Scientist: The target is a NIPSNAP domain-containing protein, with this sequence: MVTCVIHYRVDADKLAEFEQYAKLWISLVNKFGGQHQGYFLPSEGDNNLAIAMFTFASLAKYEEYRNASFADEDCQAAFEYAKQTKCIQSYRRSFMRPVFGE

The starting design is a 76-residue minibinder: SAEEEMERDIREFERVADELARAGELSPRDAEEAKRDIRKIRSAIPLDELKKAVAAGKEAAVKFYEFFLGWAKMPH

In silico complex, binder last:
């Protein structure tokens, strides 16, 4: 299993737009066979930091999802929403090995 | 072979990007970035979508590269 961890730099004036983007993308990851573990938005502290985590069975399954997203109408709409709002300034993505409780 | 077909489709992708750049419809920087991205991605899905866009005309092809560049950069 592999977990994709994304650290976003978000525009602090557009946190509502980023929250909407997050809600769209949670269902899209799950649609393509991922397990989304949530988005985490600023509460107290760094107002420009958001984090997302989602897990796939393998990097190969993640890659299948990513490529399939190109032609998917719902993914295209979510990409357009992010482009229009400019709520995401930059990101850093890591693929990590998850450890879960018993 | 499927590998030879993929390579022909990538070369066509690169040729169309360069053609649009020469026509002023796509910046040279964007054309070079798109060419790097498609060779890294090596997926039939965007290559097939390019064929549809080219068949629909120059405006659709330009919009294809604009979307492709954005998608290649987006997290998900």
């Amino acid at each position: 299993m592999v977990t994709c961890v994304i650290h976003y730099r978000v525009d602090a004036d557009k946190l509502a737009e980023f929250e909407q983007y997050a809600k769209l993308w949670i269902s899209l990851v799950n649609k393509f066979g991922g397990q989304h573990q949530g988005y985490f938005l600023p509460s107290e502290g760094d107002n420009n930091l958001a984090i997302a985590m989602f897990t796939f069975a393998s990097l190969a399954k993640y890659e299948e999802y990513r490529n399939a997203s190109f032609a998917d109408e719902d993914c295209q709409a979510a990409f357009e929403y992010a482009k229009q709002t400019k709520c995401i300034q930059s990101y850093r993505r890591s693929f990590m090995r998850p450890v879960f409780g018993e | 072979s499927a590998e030879e077909e993929m390579e022909r489709d990538i070369r066509e992708f690169e040729r169309v990007a360069d053609e649009l750049a020469r026509a002023g419809e796509l910046s040279p920087r964007d054309a070079e970035e798109a060419k790097r991205d498609i060779r890294k991605i090596r997926s039939a899905i965007p290559l097939d979508e390019l064929k549809k866009a080219v068949a629909a005309g120059k405006e659709a092809a330009v919009k294809f590269y604009e979307f492709f560049l954005g998608w290649a950069k987006m997290p998900h």

Where on the target does it sit?

Colleague: Mostly against a helical surface that includes target R66, N67, F70 and F79. Binder helices 3 and 4 gather around target F70, while the binder's tail reaches target W25 and Y65 and the strand residues I6, Y8 and Y91. All structures and outcomes here come from computation, with no measurement of affinity behind them.

Scientist: The first round makes G70F in binder helix 4. How does it fare?

Colleague: The design is expected to be a stronger binder. Glycine has no lasting contact with the target, whereas the new ring lies against target F79, A82 and K83, probably covering nonpolar surface that was left open. This becomes the current lead. Both chains now have an F70, so I'll specify which I mean.

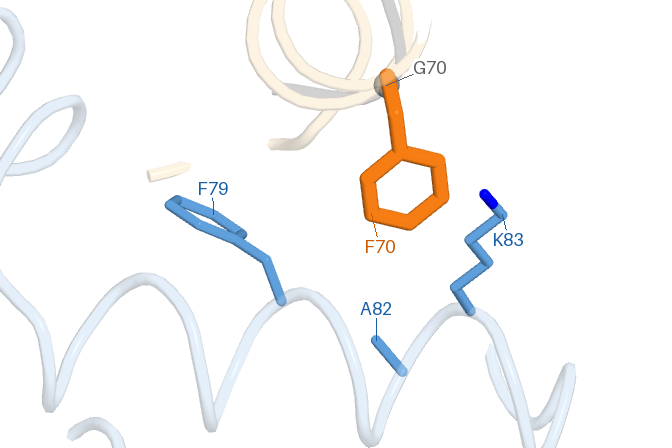
Binder G70F is shown with the old residue in gray, the new side chain in orange, and target F79, A82 and K83 in blue. Throughout, dashed lines are the polar contacts of just the one model drawn; the text counts only contacts that most of the models share.

Scientist: What about F70E at that same binder position?

Colleague: That is computed to be unfavorable. Glutamate keeps none of the ring's steady contacts, and binder M74 also loses touch with target Y21. A carboxylate seems a poor match for this largely nonpolar patch, even with target K83 nearby.

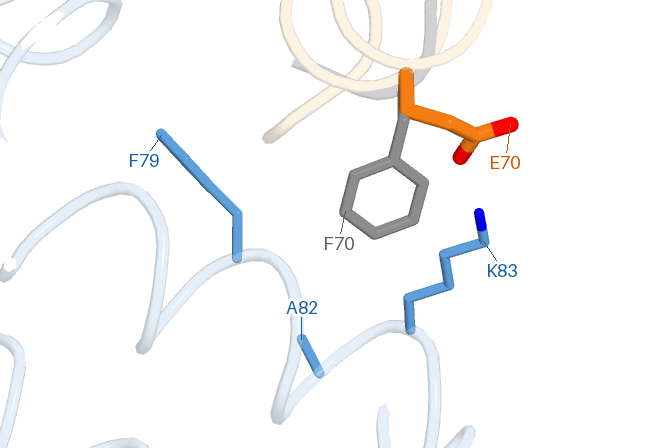
Binder F70E is shown with target F79, A82 and K83.

Scientist: Back on the current lead, how do E49L in helix 3 and F68L in helix 4 do together?

Colleague: A much weaker binder is expected. Binder L49 still meets target F70 and A71, and binder L68 still meets target F70. Elsewhere, binder S43 separates from target N67, binder I45 leaves target F70, and binder H76 loses its hydrogen bond to target S69. The helices may sit differently, but this round cannot apportion the blame between the changes.

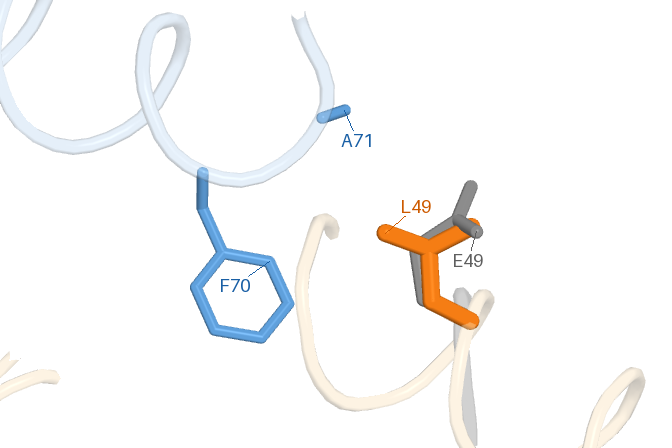
Binder E49L is shown beside target F70 and A71.

Scientist: And L50F in helix 3, paired with H76Q at the end of the binder's tail?

Colleague: The pair is computed to be unfavorable. Position 50 has no persistent target contact with either side chain. Binder Q76 stays against target W25, Y65 and F79, but lacks histidine's contact with R66 and hydrogen bond to S69, and its backbone bonding moves from target Y62 to Y8, Y21 and Y39. Binder S43 gains a hydrogen bond to target N67, while binder I45 leaves target F70. The rearranged tail could be responsible, though L50F might also disturb the binder's fold.

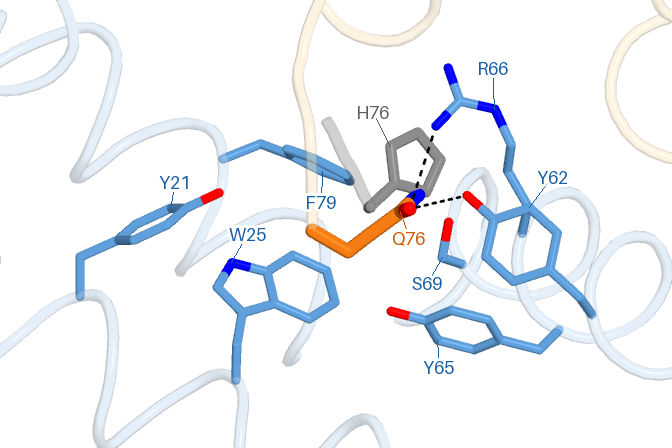
Binder H76Q is shown among target Y21, W25, Y62, Y65, R66, S69 and F79.

Scientist: What does K73A in binder helix 4 do?

Colleague: It is computed to be about neutral. This position hydrogen bonds to target Y91 through its backbone, which alanine does too, so the lysine side chain appears dispensable. Binder M74 loses its contact with target Y21 at no evident cost. The current lead keeps K73.

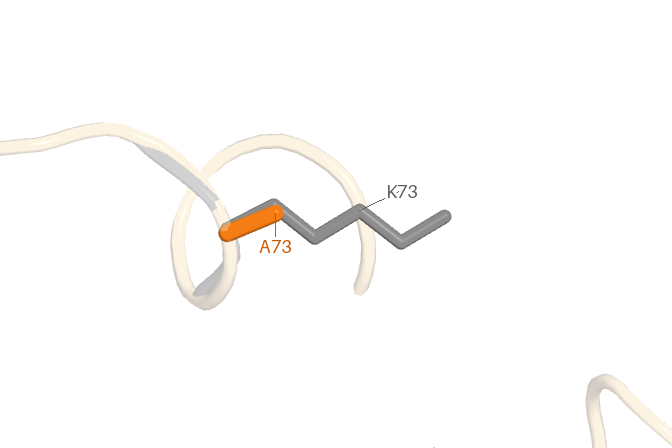
Binder K73A is shown with no target residue near enough to draw.

Scientist: How does F70I in the binder compare with the current lead?

Colleague: It is expected to be a weaker binder. Isoleucine reaches target F79 and K83 but misses A82, so its branched shape may cover the patch less well than a ring. Binder W71, P75 and H76 gain hydrogen bonds to target R66, R93 and Y8 respectively, while H76 gives up its contacts with target R66 and S69. Additional hydrogen bonds do not guarantee a better prediction.

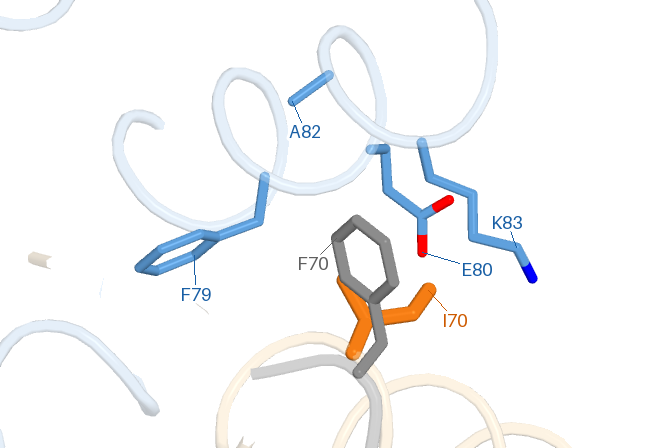
Binder F70I is shown with target F79, E80, A82 and K83.

Scientist: This round makes F68W in binder helix 4. What is the outcome?

Colleague: The change is computed to be highly unfavorable. The original phenylalanine rests against target F70, but with tryptophan the binder cannot be placed reliably. The larger ring may not fit, although there are no trustworthy new contacts to confirm that.

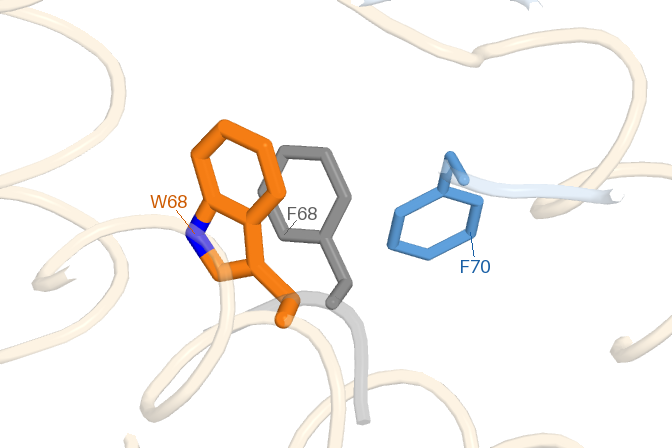
Binder F68W is shown with target F70.

Scientist: And F68I, in the same place?

Colleague: That design is expected to be a far weaker binder. Again the modelled arrangement is too uncertain to say what replaces the contact with target F70. Isoleucine is hydrophobic but shorter and branched near the backbone, which suggests that this position needs a particular shape.

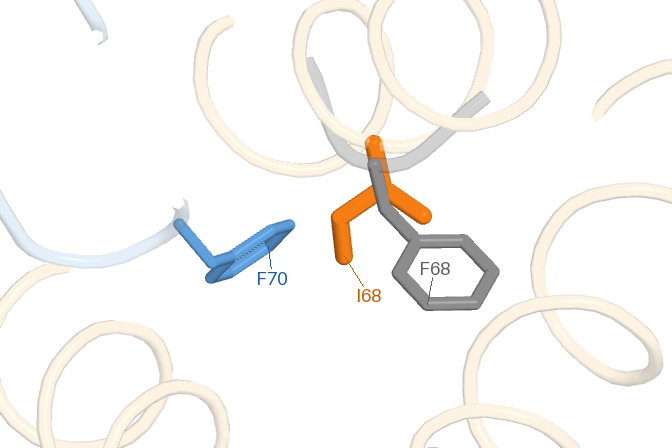
Binder F68I is shown beside target F70.

Scientist: What happens with F68M?

Colleague: It is computed to be unfavorable, though less severely. Methionine maintains the contact with target F70, while binder M74 loses target Y21. A flexible chain may adapt to the space better than isoleucine or tryptophan, yet still lack the flat face that phenylalanine offers another ring.

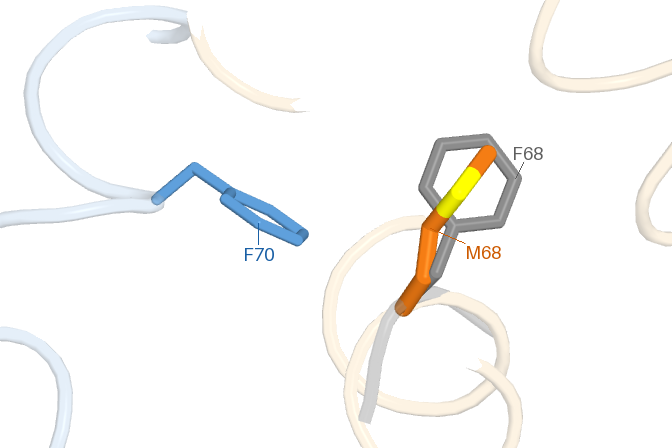
Binder F68M is shown next to target F70.

Scientist: How about S43A, in the binder loop leading into helix 3?

Colleague: The result is expected to be a weaker binder. Serine sits against target N67, whereas alanine only grazes it. Removing the hydroxyl plausibly costs both reach and a polar match for the asparagine's amide.

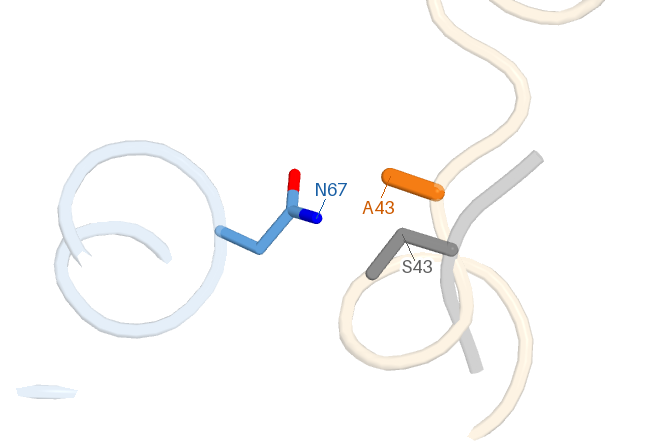
Binder S43A is shown with target N67.

Scientist: What comes of F64Y in binder helix 4?

Colleague: Predicted binding is essentially unchanged. Either ring leans on target F70, so there seems to be room for the hydroxyl but no benefit from it. F64 stays in the current lead.

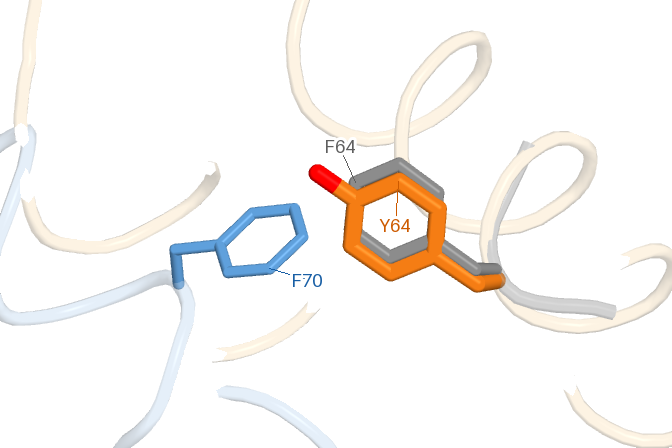
Binder F64Y is shown beside target F70.

Scientist: And if the binder takes F70D?

Colleague: That change is computed to be unfavorable. Aspartate touches target K83 and forms a salt bridge with it, but gives up F79 and A82. The tail shifts too: binder P75 gains a backbone hydrogen bond to target R93, and binder H76 bonds to target Y8 and Y21 while losing R66, S69 and F79. The charge pair apparently cannot repay the lost packing, perhaps because water competes well for charged groups.

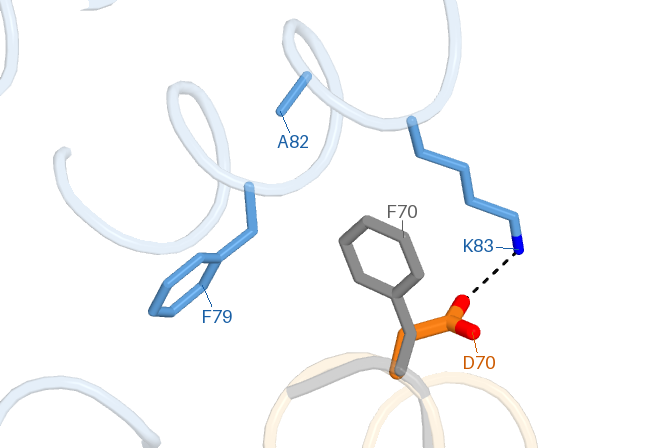
Binder F70D is shown with target F79, A82 and K83.

Scientist: Over in binder helix 3, what does P46L do?

Colleague: It is computed to be roughly neutral, so proline stays for this round. Leucine keeps the contact with target F70 and adds N67, but neighboring binder I45 leaves target F70. Binder P75 gains a backbone hydrogen bond to target R93, and binder H76 trades target R66 and S69 for Y21. These gains and losses may simply cancel.

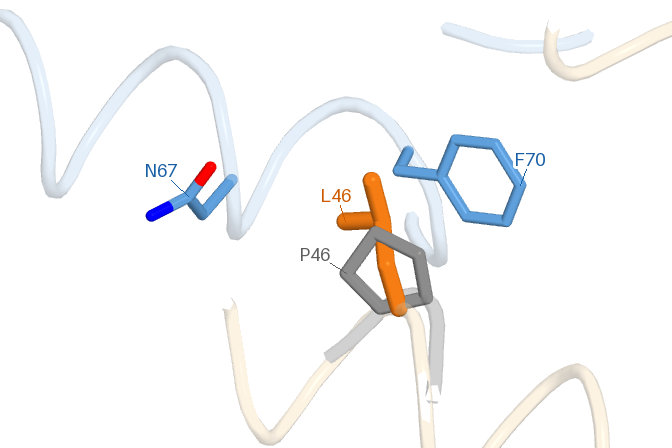
Binder P46L is shown with target N67 and F70.

Scientist: How does M74I in the binder's tail turn out?

Colleague: It is expected to give a weaker binder. Isoleucine retains methionine's contacts with target Y21 and F79, and adds target I88 and a backbone hydrogen bond to target R66. The contacts don't explain this result.

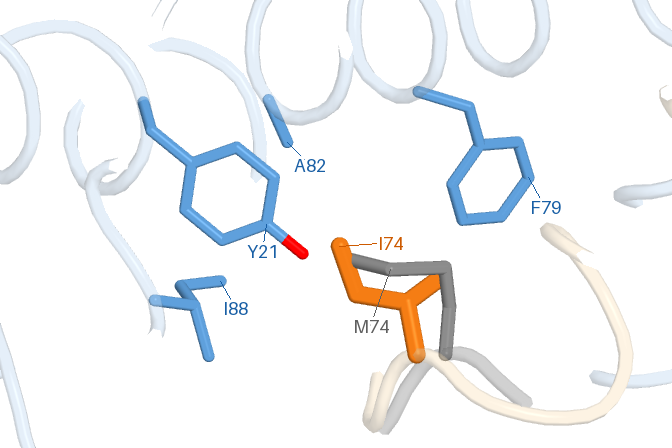
Binder M74I is shown among target Y21, F79, A82 and I88.

Scientist: What about H76M, at the tip of that tail?

Colleague: That is expected to give a stronger binder. Like histidine, methionine nestles against target W25, Y65, R66 and F79, with a backbone hydrogen bond to target Y62. The hydrogen bond to target S69 disappears, so a flexible, nonpolar side chain probably suits these aromatic surroundings enough to outweigh it. The current lead now carries G70F and H76M.

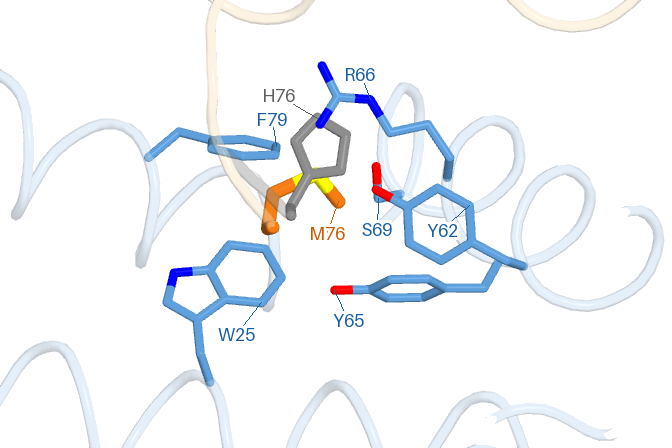
Binder H76M is shown among target W25, Y62, Y65, R66, S69 and F79.

Scientist: With M76 in place, how does binder F70D fare?

Colleague: It is computed to be unfavorable here as well. In the current lead the ring lies against target F79 and K83, and aspartate replaces that with only a salt bridge to K83. Binder M76 gains a backbone hydrogen bond to target Y65, while binder M74 loses target Y21. The preference for the ring holds with either tail.

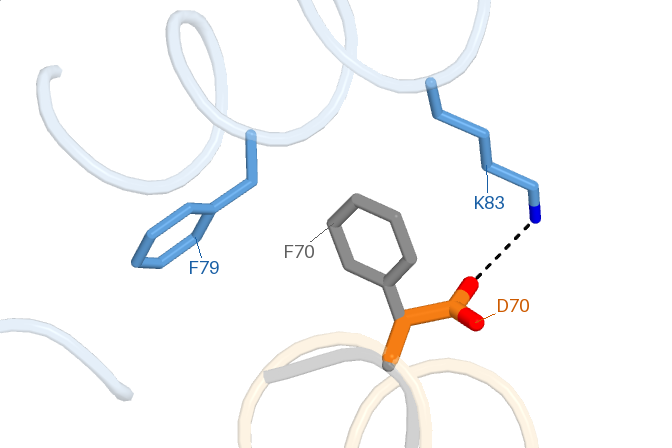
Binder F70D is shown beside target F79 and K83.

Scientist: And binder F70Q?

Colleague: A weaker binder is expected. Glutamine touches target K83 and hydrogen bonds to the backbone of target F79, but loses the ring's packing against that residue. Since glutamine is uncharged, negative charge is unlikely to be the whole problem with aspartate and glutamate. Together with isoleucine, they point to a need for a broad nonpolar face.

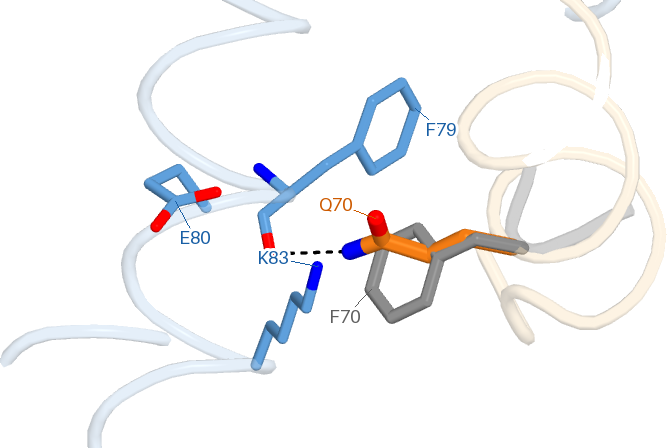
Binder F70Q is shown with target F79, E80 and K83.

Scientist: This round combines F67W and A72G, both in binder helix 4. What happens?

Colleague: Together they are computed to be strongly unfavorable. Tryptophan preserves the contacts with target F70, Q76 and F79 and adds a hydrogen bond to the backbone of target F70. Glycine keeps alanine's backbone bond to target R66, and binder P75 and M76 gain backbone bonds to target Y21 and Y65 respectively. None of that accounts for the drop. Tryptophan might crowd the interface or glycine might loosen the helix, but neither change is tested alone.

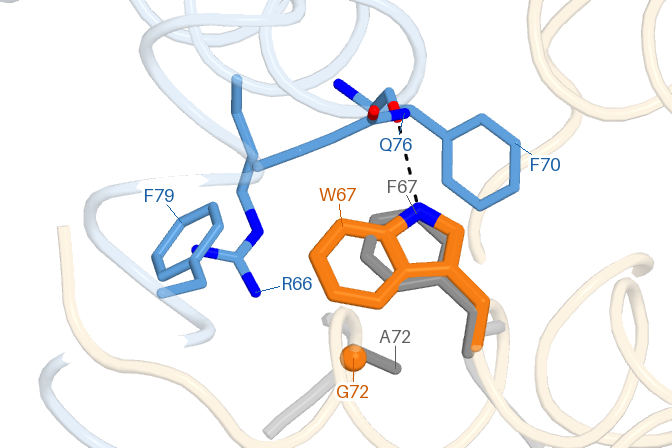
Binder F67W and A72G are shown with target R66, F70, Q76 and F79.

Scientist: How do P46I and E49V do together in binder helix 3?

Colleague: The pair is computed to be favorable, and both changes join the current lead. Binder I46 meets target F70 as proline does. Binder V49 keeps glutamate's contact with that ring but drops target A71, and binder I45 leaves target F70. With no new partners, the gain may come from a more hydrophobic setting for the target's ring, or from replacing proline in a helix. Neither change can be credited individually.

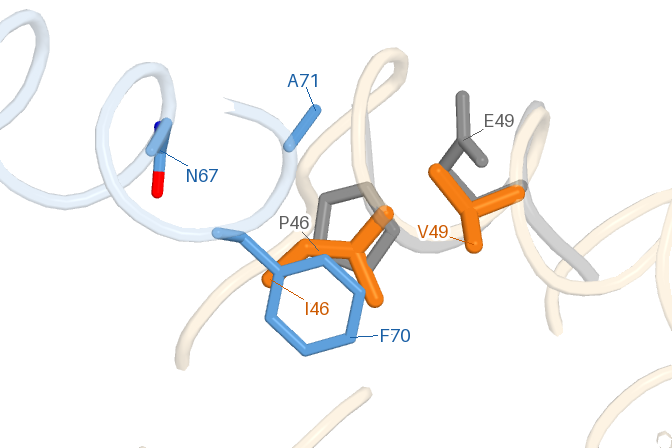
Binder P46I and E49V are shown with target N67, F70 and A71.

Scientist: Which design is best overall?

Colleague: The one carrying P46I, E49V, G70F and H76M. It is expected to be a much stronger binder than the starting design, and its interface is modelled with confidence.

Its sequence is: SAEEEMERDIREFERVADELARAGELSPRDAEEAKRDIRKIRSAIILDVLKKAVAAGKEAAVKFYEFFLFWAKMPM

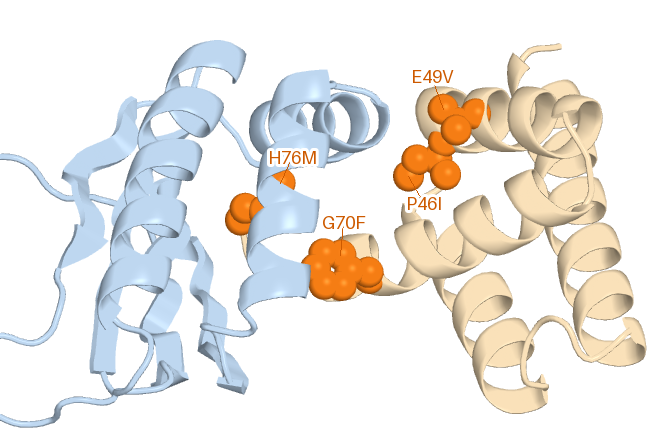
The whole final complex is shown with the target in pale blue, the binder in pale orange, and side chains that differ from the start as orange spheres.

Scientist: So what does this target want from a binder?

Colleague: The predictions favor well-fitted hydrophobic side chains around target F70 and F79. Binder I46, V49, F64, F67, F68 and W71 surround target F70. Position 68 does best with phenylalanine among the residues tried, while position 64 also accepts tyrosine. Binder position 70 favors phenylalanine against target F79 and K83. Binder W71 spans target F70 and F79 and hydrogen bonds to target R66 and S69, so it looks central, though no round varies it.

In the binder's tail, the predictions favor methionine at both 74 and 76, next to the target's aromatic residues, with P75 lying against the target's strands. Binder position 73 works through its backbone and tolerates alanine, whereas position 43 prefers serine to alanine beside target N67.

They argue against acidic or polar residues, or isoleucine, at binder position 70, even when a salt bridge or hydrogen bond forms. They also disfavor M74I and the pairing of L50F with H76Q. The largest predicted penalties come from tryptophan or isoleucine at binder position 68, from E49L with F68L, and from F67W with A72G, all of which alter an aromatic side chain that meets target F70.